Mutating a nanobody against a GRAM domain-containing protein

The target is a GRAM domain-containing protein from Paenibacillus pini.

Target sequence: MQMKTTGEILLTKPANLFRGMEAVGGKLKITGDRVIFNATRLNVQRDSLEIPMSDIQEVERRNTLRIVPNGITIKLRSGKEYRFVIKDRDQVIELIHNKIGK

Starting nanobody, numbered sequentially along the chain: QVQLQESGGGTVQPGGSLKLSCSAAPEFARRTFFMGWFRQAPGQEREFVAGIFLGSDITYYADSVKGRFTISRDNAMNAVYLQMNSVKAEDTAVYYCAAVRLRRGGDPGEYKYYWGQGTQVTVSS

This is the structural model for those sequences.
């Protein structure tokens, strides 16, 4: 009996996900086929996110606060965009690009 | 209205250490996503020193202070600290605590800086 399997975790980094009027703190994880964000705060509505690599069209750099080079924007094929602050963003971008063929 | 209070400034010899503190009022701290330190020397523009993103604890340092200064925060989330080690004459400045909050509005990522009144650090040889 084979359930949905979690892919090997290739990278885990501290991150903030910008969602509405909050910058939710948590961890961003990358597997062979997904980008996963898990919020570290407990609340009634968790701010967690899972993005299949196949949904990702592009990942771009963005400076946070115009002075901190640690922001990325993940653009989905659907037109949705997710903005993160993340530690060591170049490592994250390279890994995602490798998985999506860029 | 001042929502941030700095303390810990003073005079220190080159190579010495000093610790700055900044406390935020509890209601103000609720929507803050970044706290940090900026500094301004006479005749110069205010410059970034160090900061910490709340919730993820990601830190960032200006190149001029990397390896010498450390930013940290209290788990109660009402205070941040700047440990200044191996200080140099060029560290002489007024140090401002800053908090950054996302603004209500249509533009994602729009934010507003809030400043303390500043605390003087003087490195004298």
């Amino acid at each position: 009996m084979q359930m949905k399997t979690t892919g090997e975790i290739l990278l885990t980094k501290p991150a903030n996900l910008f969602r509405g009027m909050e910058a939710v703190g948590g961890k961003l994880k990358i597997t062979g086929d997904r980008v996963i964000f898990n919020a570290t705060r407990l609340n009634v509505q968790r701010d967690s996110l899972e993005i299949p690599m196949s949904d990702i069209q592009e990942v771009e750099r963005r400076n946070t606060l115009r002075i901190v080079p640690n922001g990325i924007t993940i653009k989905l094929r659907s037109g949705k965009e997710y903005r993160f602050v993340i530690k060591d963003r170049d490592q994250v971008i390279e890994l995602i690009h490798n998985k999506i063929g860029k | 209205q001042v929502q941030l209070q700095e303390s810990g400034g003073g005079t220190v010899q080159p190579g010495g250490s000093l610790k700055l503190s900044c406390s935020a009022a509890p209601e103000f701290a609720r929507r803050t996503f970044f706290m940090g330190w900026f500094r301004q020397a006479p005749g110069q523009e205010r410059e970034f020193v160090a900061g910490i993103f709340l919730g993820s604890d990601i830190t960032y340092y200006a190149d001029s202070v990397k390896g010498r200064f450390t930013i940290s925060r209290d788990n109660a989330m009402n205070a941040v600290y700047l440990q200044m080690n191996s200080v140099k004459a060029e560290d002489t400045a007024v140090y401002y605590c800053a908090a950054v909050r996302l603004r209500r509005g249509g533009d994602p990522g729009e934010y507003k800086y809030y400043w303390g009144q500043g605390t003087q650090v003087t490195v004298s040889s």

All structures and outcomes here are computational predictions, and nothing has been measured in the laboratory.

The first step combines F28L in CDR1 with G105E in CDR3, where neither original residue touches the target consistently. The variant outperforms the starting design in silico and becomes the running best. Leu28 still makes no steady contact, whereas Glu105 rests against target Met21. A longer side chain reaching the methionine is the likelier explanation, though the pairing leaves this unproven.

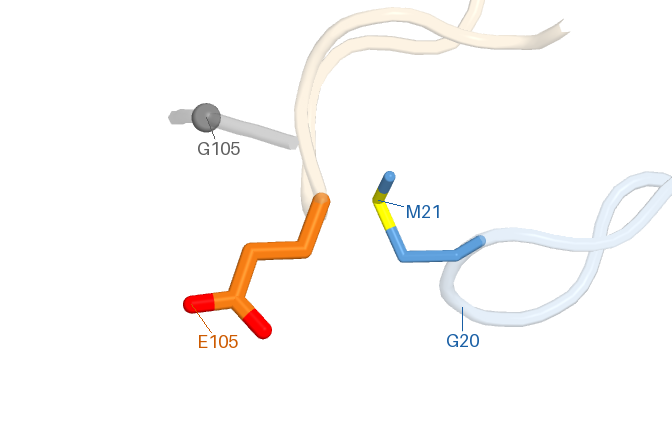
G105E near target Gly20 and Met21, with the old binder overlaid on the new pose, the old side chain gray, the new one orange and target residues blue. These views use one predicted model apiece and draw its polar contacts as dashes; the description keeps to bonds found in a majority of the models.

Next come L54R and G55K in CDR2. The Leu54 backbone hydrogen-bonds to target Asn16, and Gly55 grazes target Gly25, Gly26 and Thr40. Computed binding goes down sharply. Arg54 keeps the hydrogen bond and Lys55 makes only glancing contacts, while binder Ser56 loses target Pro14. Two long, positively charged neighbors may unsettle the loop.

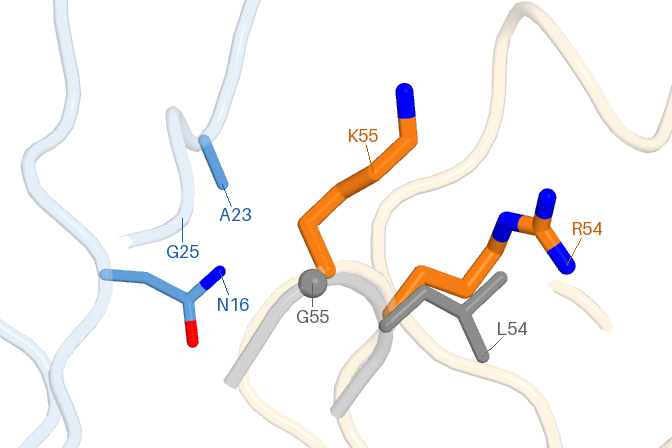
L54R and G55K with target Asn16, Ala23 and Gly25.

Step three pairs L54P, at the same Asn16 contact, with G109D in CDR3, where glycine brushes target Arg62 and Arg66. The pair is predicted to be beneficial, and both mutations are carried forward. Pro54 preserves the backbone hydrogen bond, and Asp109 only skims Arg66. Contacts explain little here, but proline may stiffen the loop, and aspartate may complement the nearby positive charge.

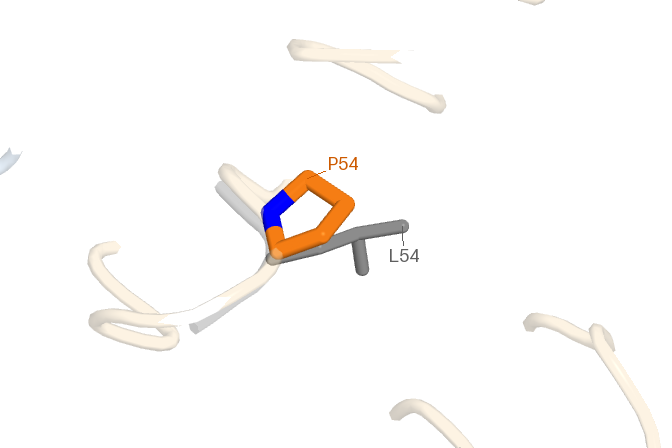
L54P, with no target residue close enough to be drawn.

Step four tests P108D and Y113L in CDR3. Pro108 has no steady partner, and Tyr113 lightly touches target Leu65. The variant comes out far behind in the prediction. Asp108 meets target Phe18 and forms salt bridges with Arg62 and Arg83, but Leu113 loses contact, and binder Tyr111 loses its hydrogen bond to the Leu65 backbone. New salt bridges do not guarantee a gain, and here they may be outweighed by disruption around Leu65.

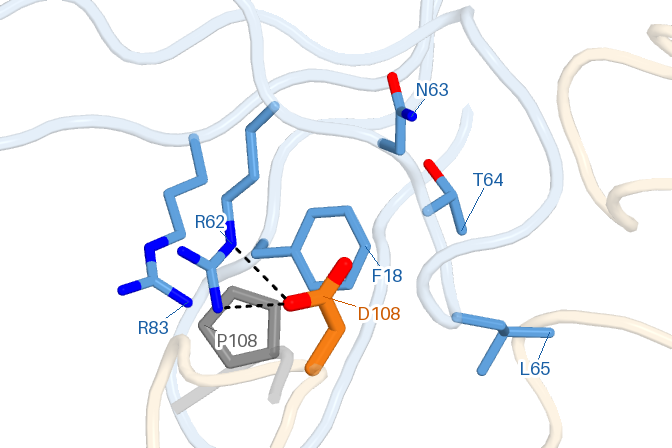
P108D with target Phe18, Arg62, Leu65 and Arg83.

Two tyrosines change in step five, through Y60F and Y111E. Tyr60 in CDR2 lies against target Val68 and Pro69, while Tyr111 both contacts Leu65 and hydrogen-bonds to its backbone. The pair is predicted to be strongly deleterious. Phe60 trades Pro69 for Asn70, and Glu111 stays against Leu65 without the hydrogen bond. A carboxylate is probably a poor substitute for a ring beside leucine, although Y60F may contribute.

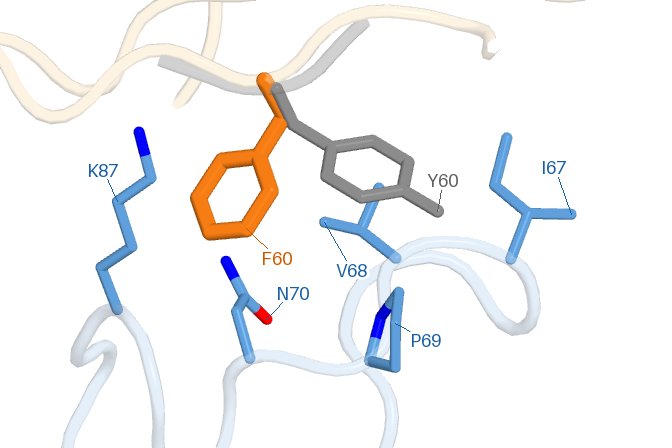
Y60F with target Val68, Pro69 and Asn70.

Step six combines G55Y with Y113L, replacing the glycine near target Gly25, Gly26 and Thr40 and the tyrosine at the edge of Leu65. It badly underperforms in silico. Tyr55 contacts and hydrogen-bonds to target Arg41, but Leu113 again has no steady partner. Binder Phe33 loses Leu65, Ser56 loses Pro14 and Ile58 loses Lys87, suggesting that the new contact does not pay for a disturbed fit elsewhere.

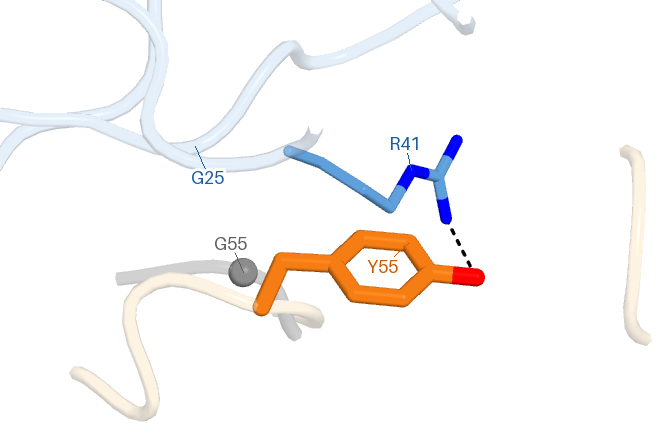
G55Y with target Gly25 and Arg41.

In step seven, E105D shortens the glutamate that skims target Gly20 and Met21, and Y111S replaces the tyrosine bonded to Leu65. Computed binding falls steeply. The model cannot place this variant reliably, so its contacts cannot be read. Losing the ring beside Leu65 is a plausible cause, but the shorter acid could also matter.

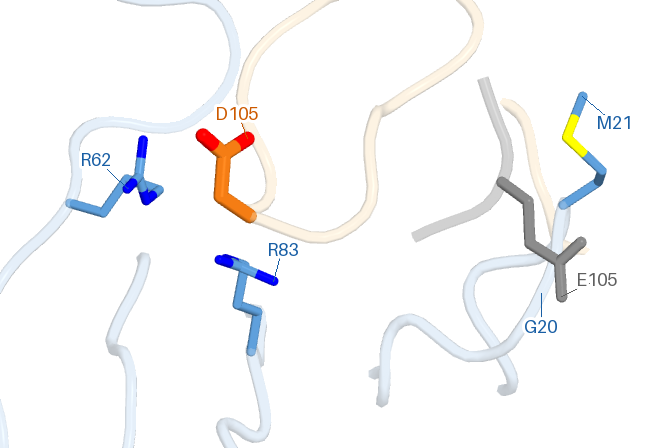
E105D overlaid on the earlier design's pose, with target Gly20, Met21, Arg62 and Arg83.

Step eight makes D109G and Y113D, at residues that lightly touch target Arg66 and Leu65, respectively. The prediction puts it far behind the running best. Gly109 grazes Arg83 and Asp113 remains marginally near Leu65, while binder Phe33 loses that leucine and Tyr111 loses its hydrogen bond. All three variants lacking a ring at 113 have fared poorly, hinting that it supports this patch, though each carries a second mutation.

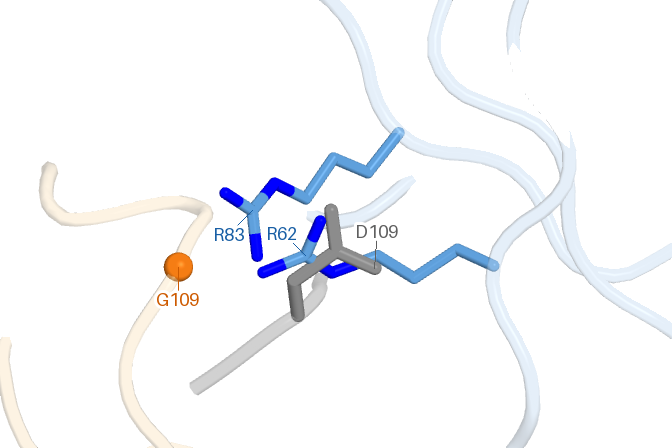
D109G with target Arg62 and Arg83, the old binder overlaid on the new pose.

Step nine joins G55K, at the glycine beside target Gly25 and Gly26, with Y111W, at the tyrosine on Leu65. The combination is predicted to be roughly neutral and is not kept. Trp111 lacks the hydrogen bond but covers both Leu65 and Arg66. Lys55 makes only light contacts, and CDR2 loses several with target Pro14, Ala15 and Asn16. Either both mutations are tolerated, which would implicate L54R in step two, or the larger ring offsets a cost in CDR2.

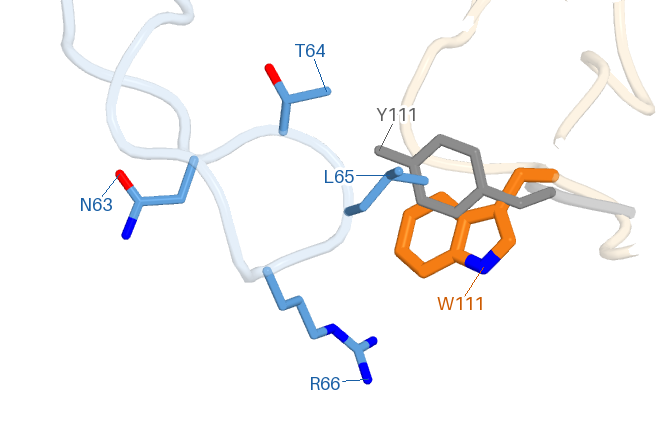
Y111W with target Leu65 and Arg66.

Step ten introduces V100A and Y113F in CDR3. Val100 sits against target Leu65, which Tyr113 only brushes. The variant comes out ahead in the prediction and becomes the running best. Ala100 now barely reaches Leu65, while Phe113 settles against it. The smaller residue may make room for a more hydrophobic ring. Binder Tyr111 loses its hydrogen bond here too, so that bond appears dispensable.

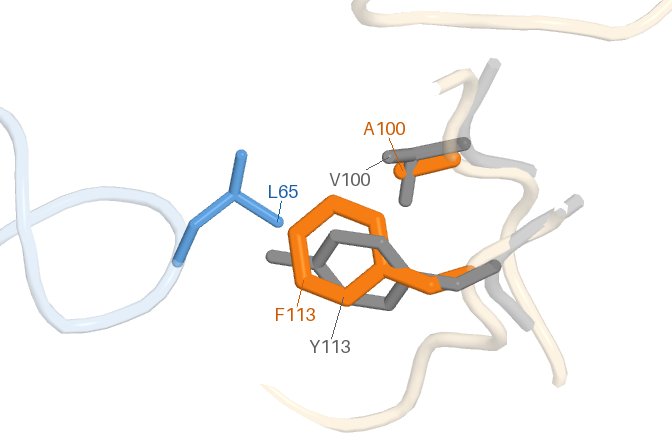
V100A and Y113F around target Leu65.

The mutations of step eleven are I58S and D109Q. Ile58 in CDR2 spans target Pro14, Val85, Ile86 and Lys87, and Asp109 now grazes Arg62 and Asn63. Computed binding drops by a wide margin. Gln109 contacts Arg62, but Ser58 retains only a faint touch on Val85. A small polar residue probably cannot cover this largely nonpolar patch, and the lost negative charge may add to the cost.

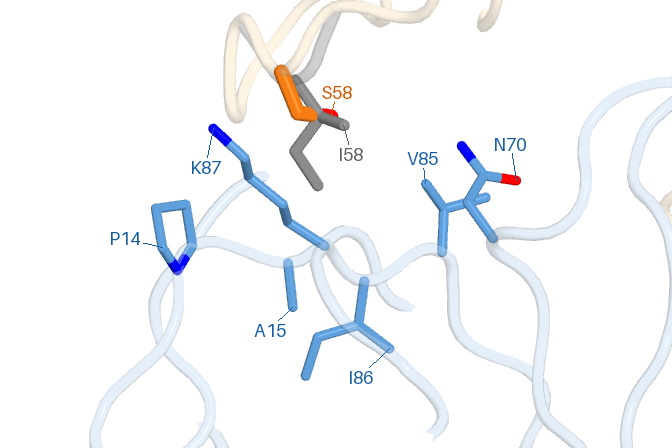
I58S with target Pro14, Val85, Ile86 and Lys87.

Step twelve combines F53L with E105D. Phe53 in CDR2 contacts target Thr64, Val68, Asn70 and Val85, and Glu105 rests on Gly20 and Met21. This variant substantially underperforms in silico. Asp105 keeps both partners, whereas Leu53 touches only Val85 and Asn16, and binder Ile58 loses Val85. The missing ring is the more visible explanation, although E105D also appears in the poor result of step seven.

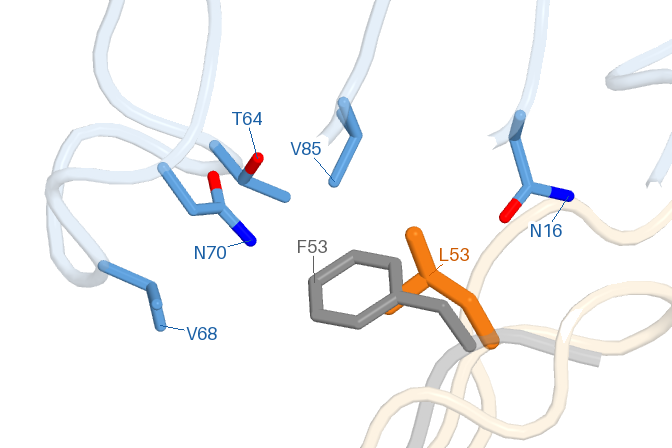
F53L with target Asn16, Thr64, Val68, Asn70 and Val85.

Step thirteen makes G55Q and I58M. Gly55 skims target Asn16, Gly25, Gly26 and Thr40, while Ile58 covers Pro14 and Val85 through Lys87. The prediction is that the pair is highly deleterious. Met58 keeps those partners and adds Ala15, and Gln55 reaches Ala23. However, binder Phe53 loses Val68, Ser56 loses Pro14, and Pro54 loses its hydrogen bond. The longer side chains may shift CDR2 out of position.

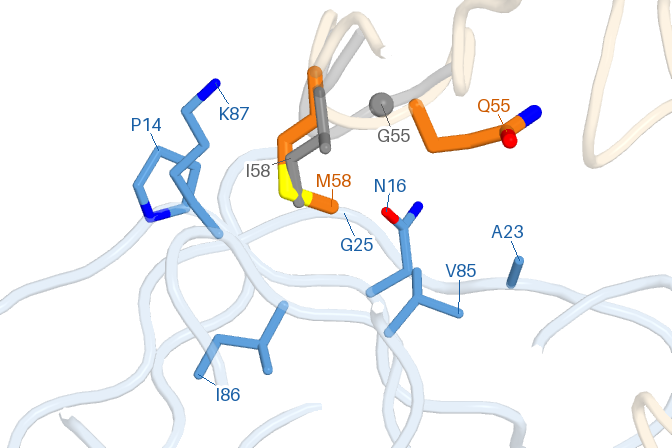
G55Q and I58M with target Pro14, Asn16, Ala23 and Val85.

Step fourteen tests S56G and G106Q. Ser56 contacts target Pro14 and Ala15 and hydrogen-bonds to Asn16, while the Gly106 backbone hydrogen-bonds to Arg83 and the Gly20 backbone. Computed binding goes down. Gln106 preserves both bonds and adds target Arg19, but Gly56 has no steady contact, which points to the lost serine as the likelier cause.

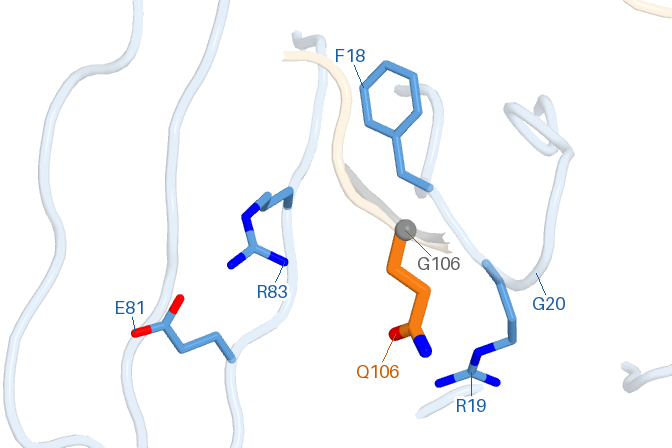
G106Q with target Arg19, Gly20 and Arg83.

In step fifteen, R103V and D109E alter two peripheral CDR3 residues, Arg103 grazing target Met21 and Asp109 grazing Arg62 and Asn63. The variant comes out about level in the prediction, and the running best stands. Val103 and Glu109 make the same light contacts, suggesting that these positions have some latitude.

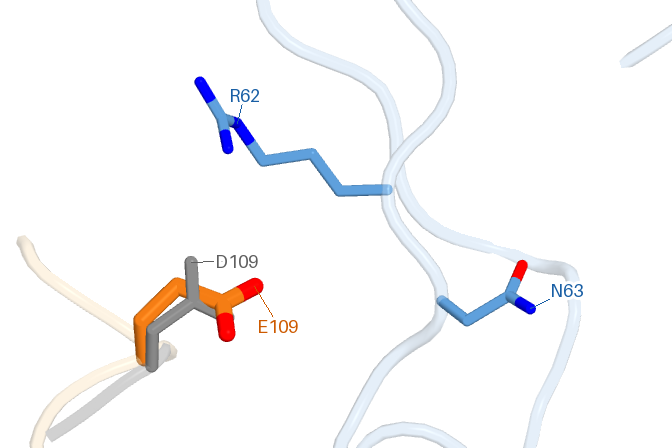
D109E with target Arg62 and Asn63.

Step sixteen pairs S56N with A100F. Ser56 lies against target Pro14, Ala15 and Asn16, and Ala100 just reaches Leu65. The variant falls far behind in silico. No reliable complex emerges, so the cause is uncertain. Both replacements are larger, and a ring at 100 might crowd binder Phe113.

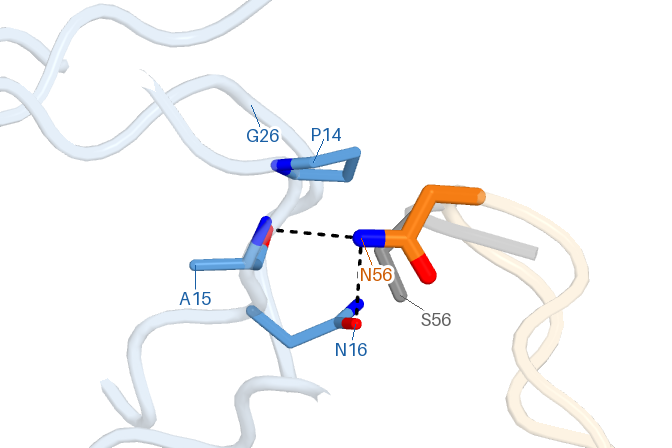
S56N with target Pro14, Ala15, Asn16 and Gly26.

The best design overall is that of step ten, carrying F28L, L54P, V100A, G105E, G109D and Y113F. It is predicted to bind far better than the starting nanobody, with a confidently modelled interface.

Final sequence: QVQLQESGGGTVQPGGSLKLSCSAAPELARRTFFMGWFRQAPGQEREFVAGIFPGSDITYYADSVKGRFTISRDNAMNAVYLQMNSVKAEDTAVYYCAAARLRREGDPDEYKFYWGQGTQVTVSS

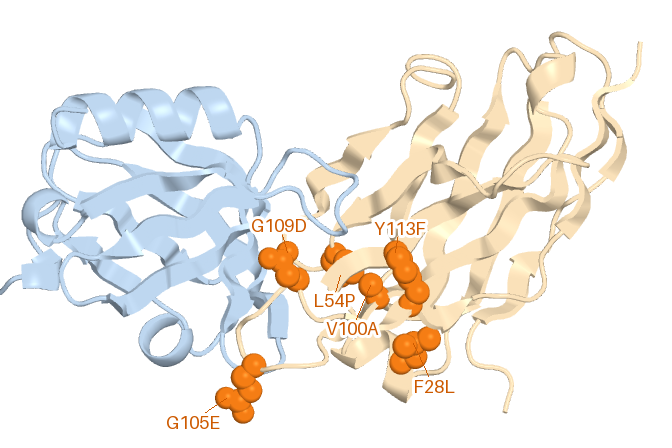
The final complex, with the target pale blue, the binder pale orange and side chains that differ from the start as orange spheres.

Against this target, the predictions favor aromatic cover for the loop containing Leu65 and Ile67. Binder Phe33, Phe34, Tyr111 and Phe113 surround Leu65, with a small residue at 100, while framework Phe38 and Phe48 meet Ile67. In CDR2, they favor Phe53 and Tyr60 around target Val68, Ile58 over Pro14 and Val85, and Pro54 and Ser56 hydrogen-bonding to Asn16, with glycine between them. In CDR3, Leu102, Glu105, Gly106 and Pro108 address the surface around target Phe18, Gly20, Met21 and Arg83, and an acidic residue at 109 suits the nearby arginines.

Since every step changes two residues, these preferences remain inferences. The predictions argue against removing the rings at 53, 111 or 113, shrinking Ile58, replacing Ser56, or adding bulk at 55, where no variant brings a gain. They also discourage pursuing a new salt bridge or hydrogen bond at the expense of the existing hydrophobic fit.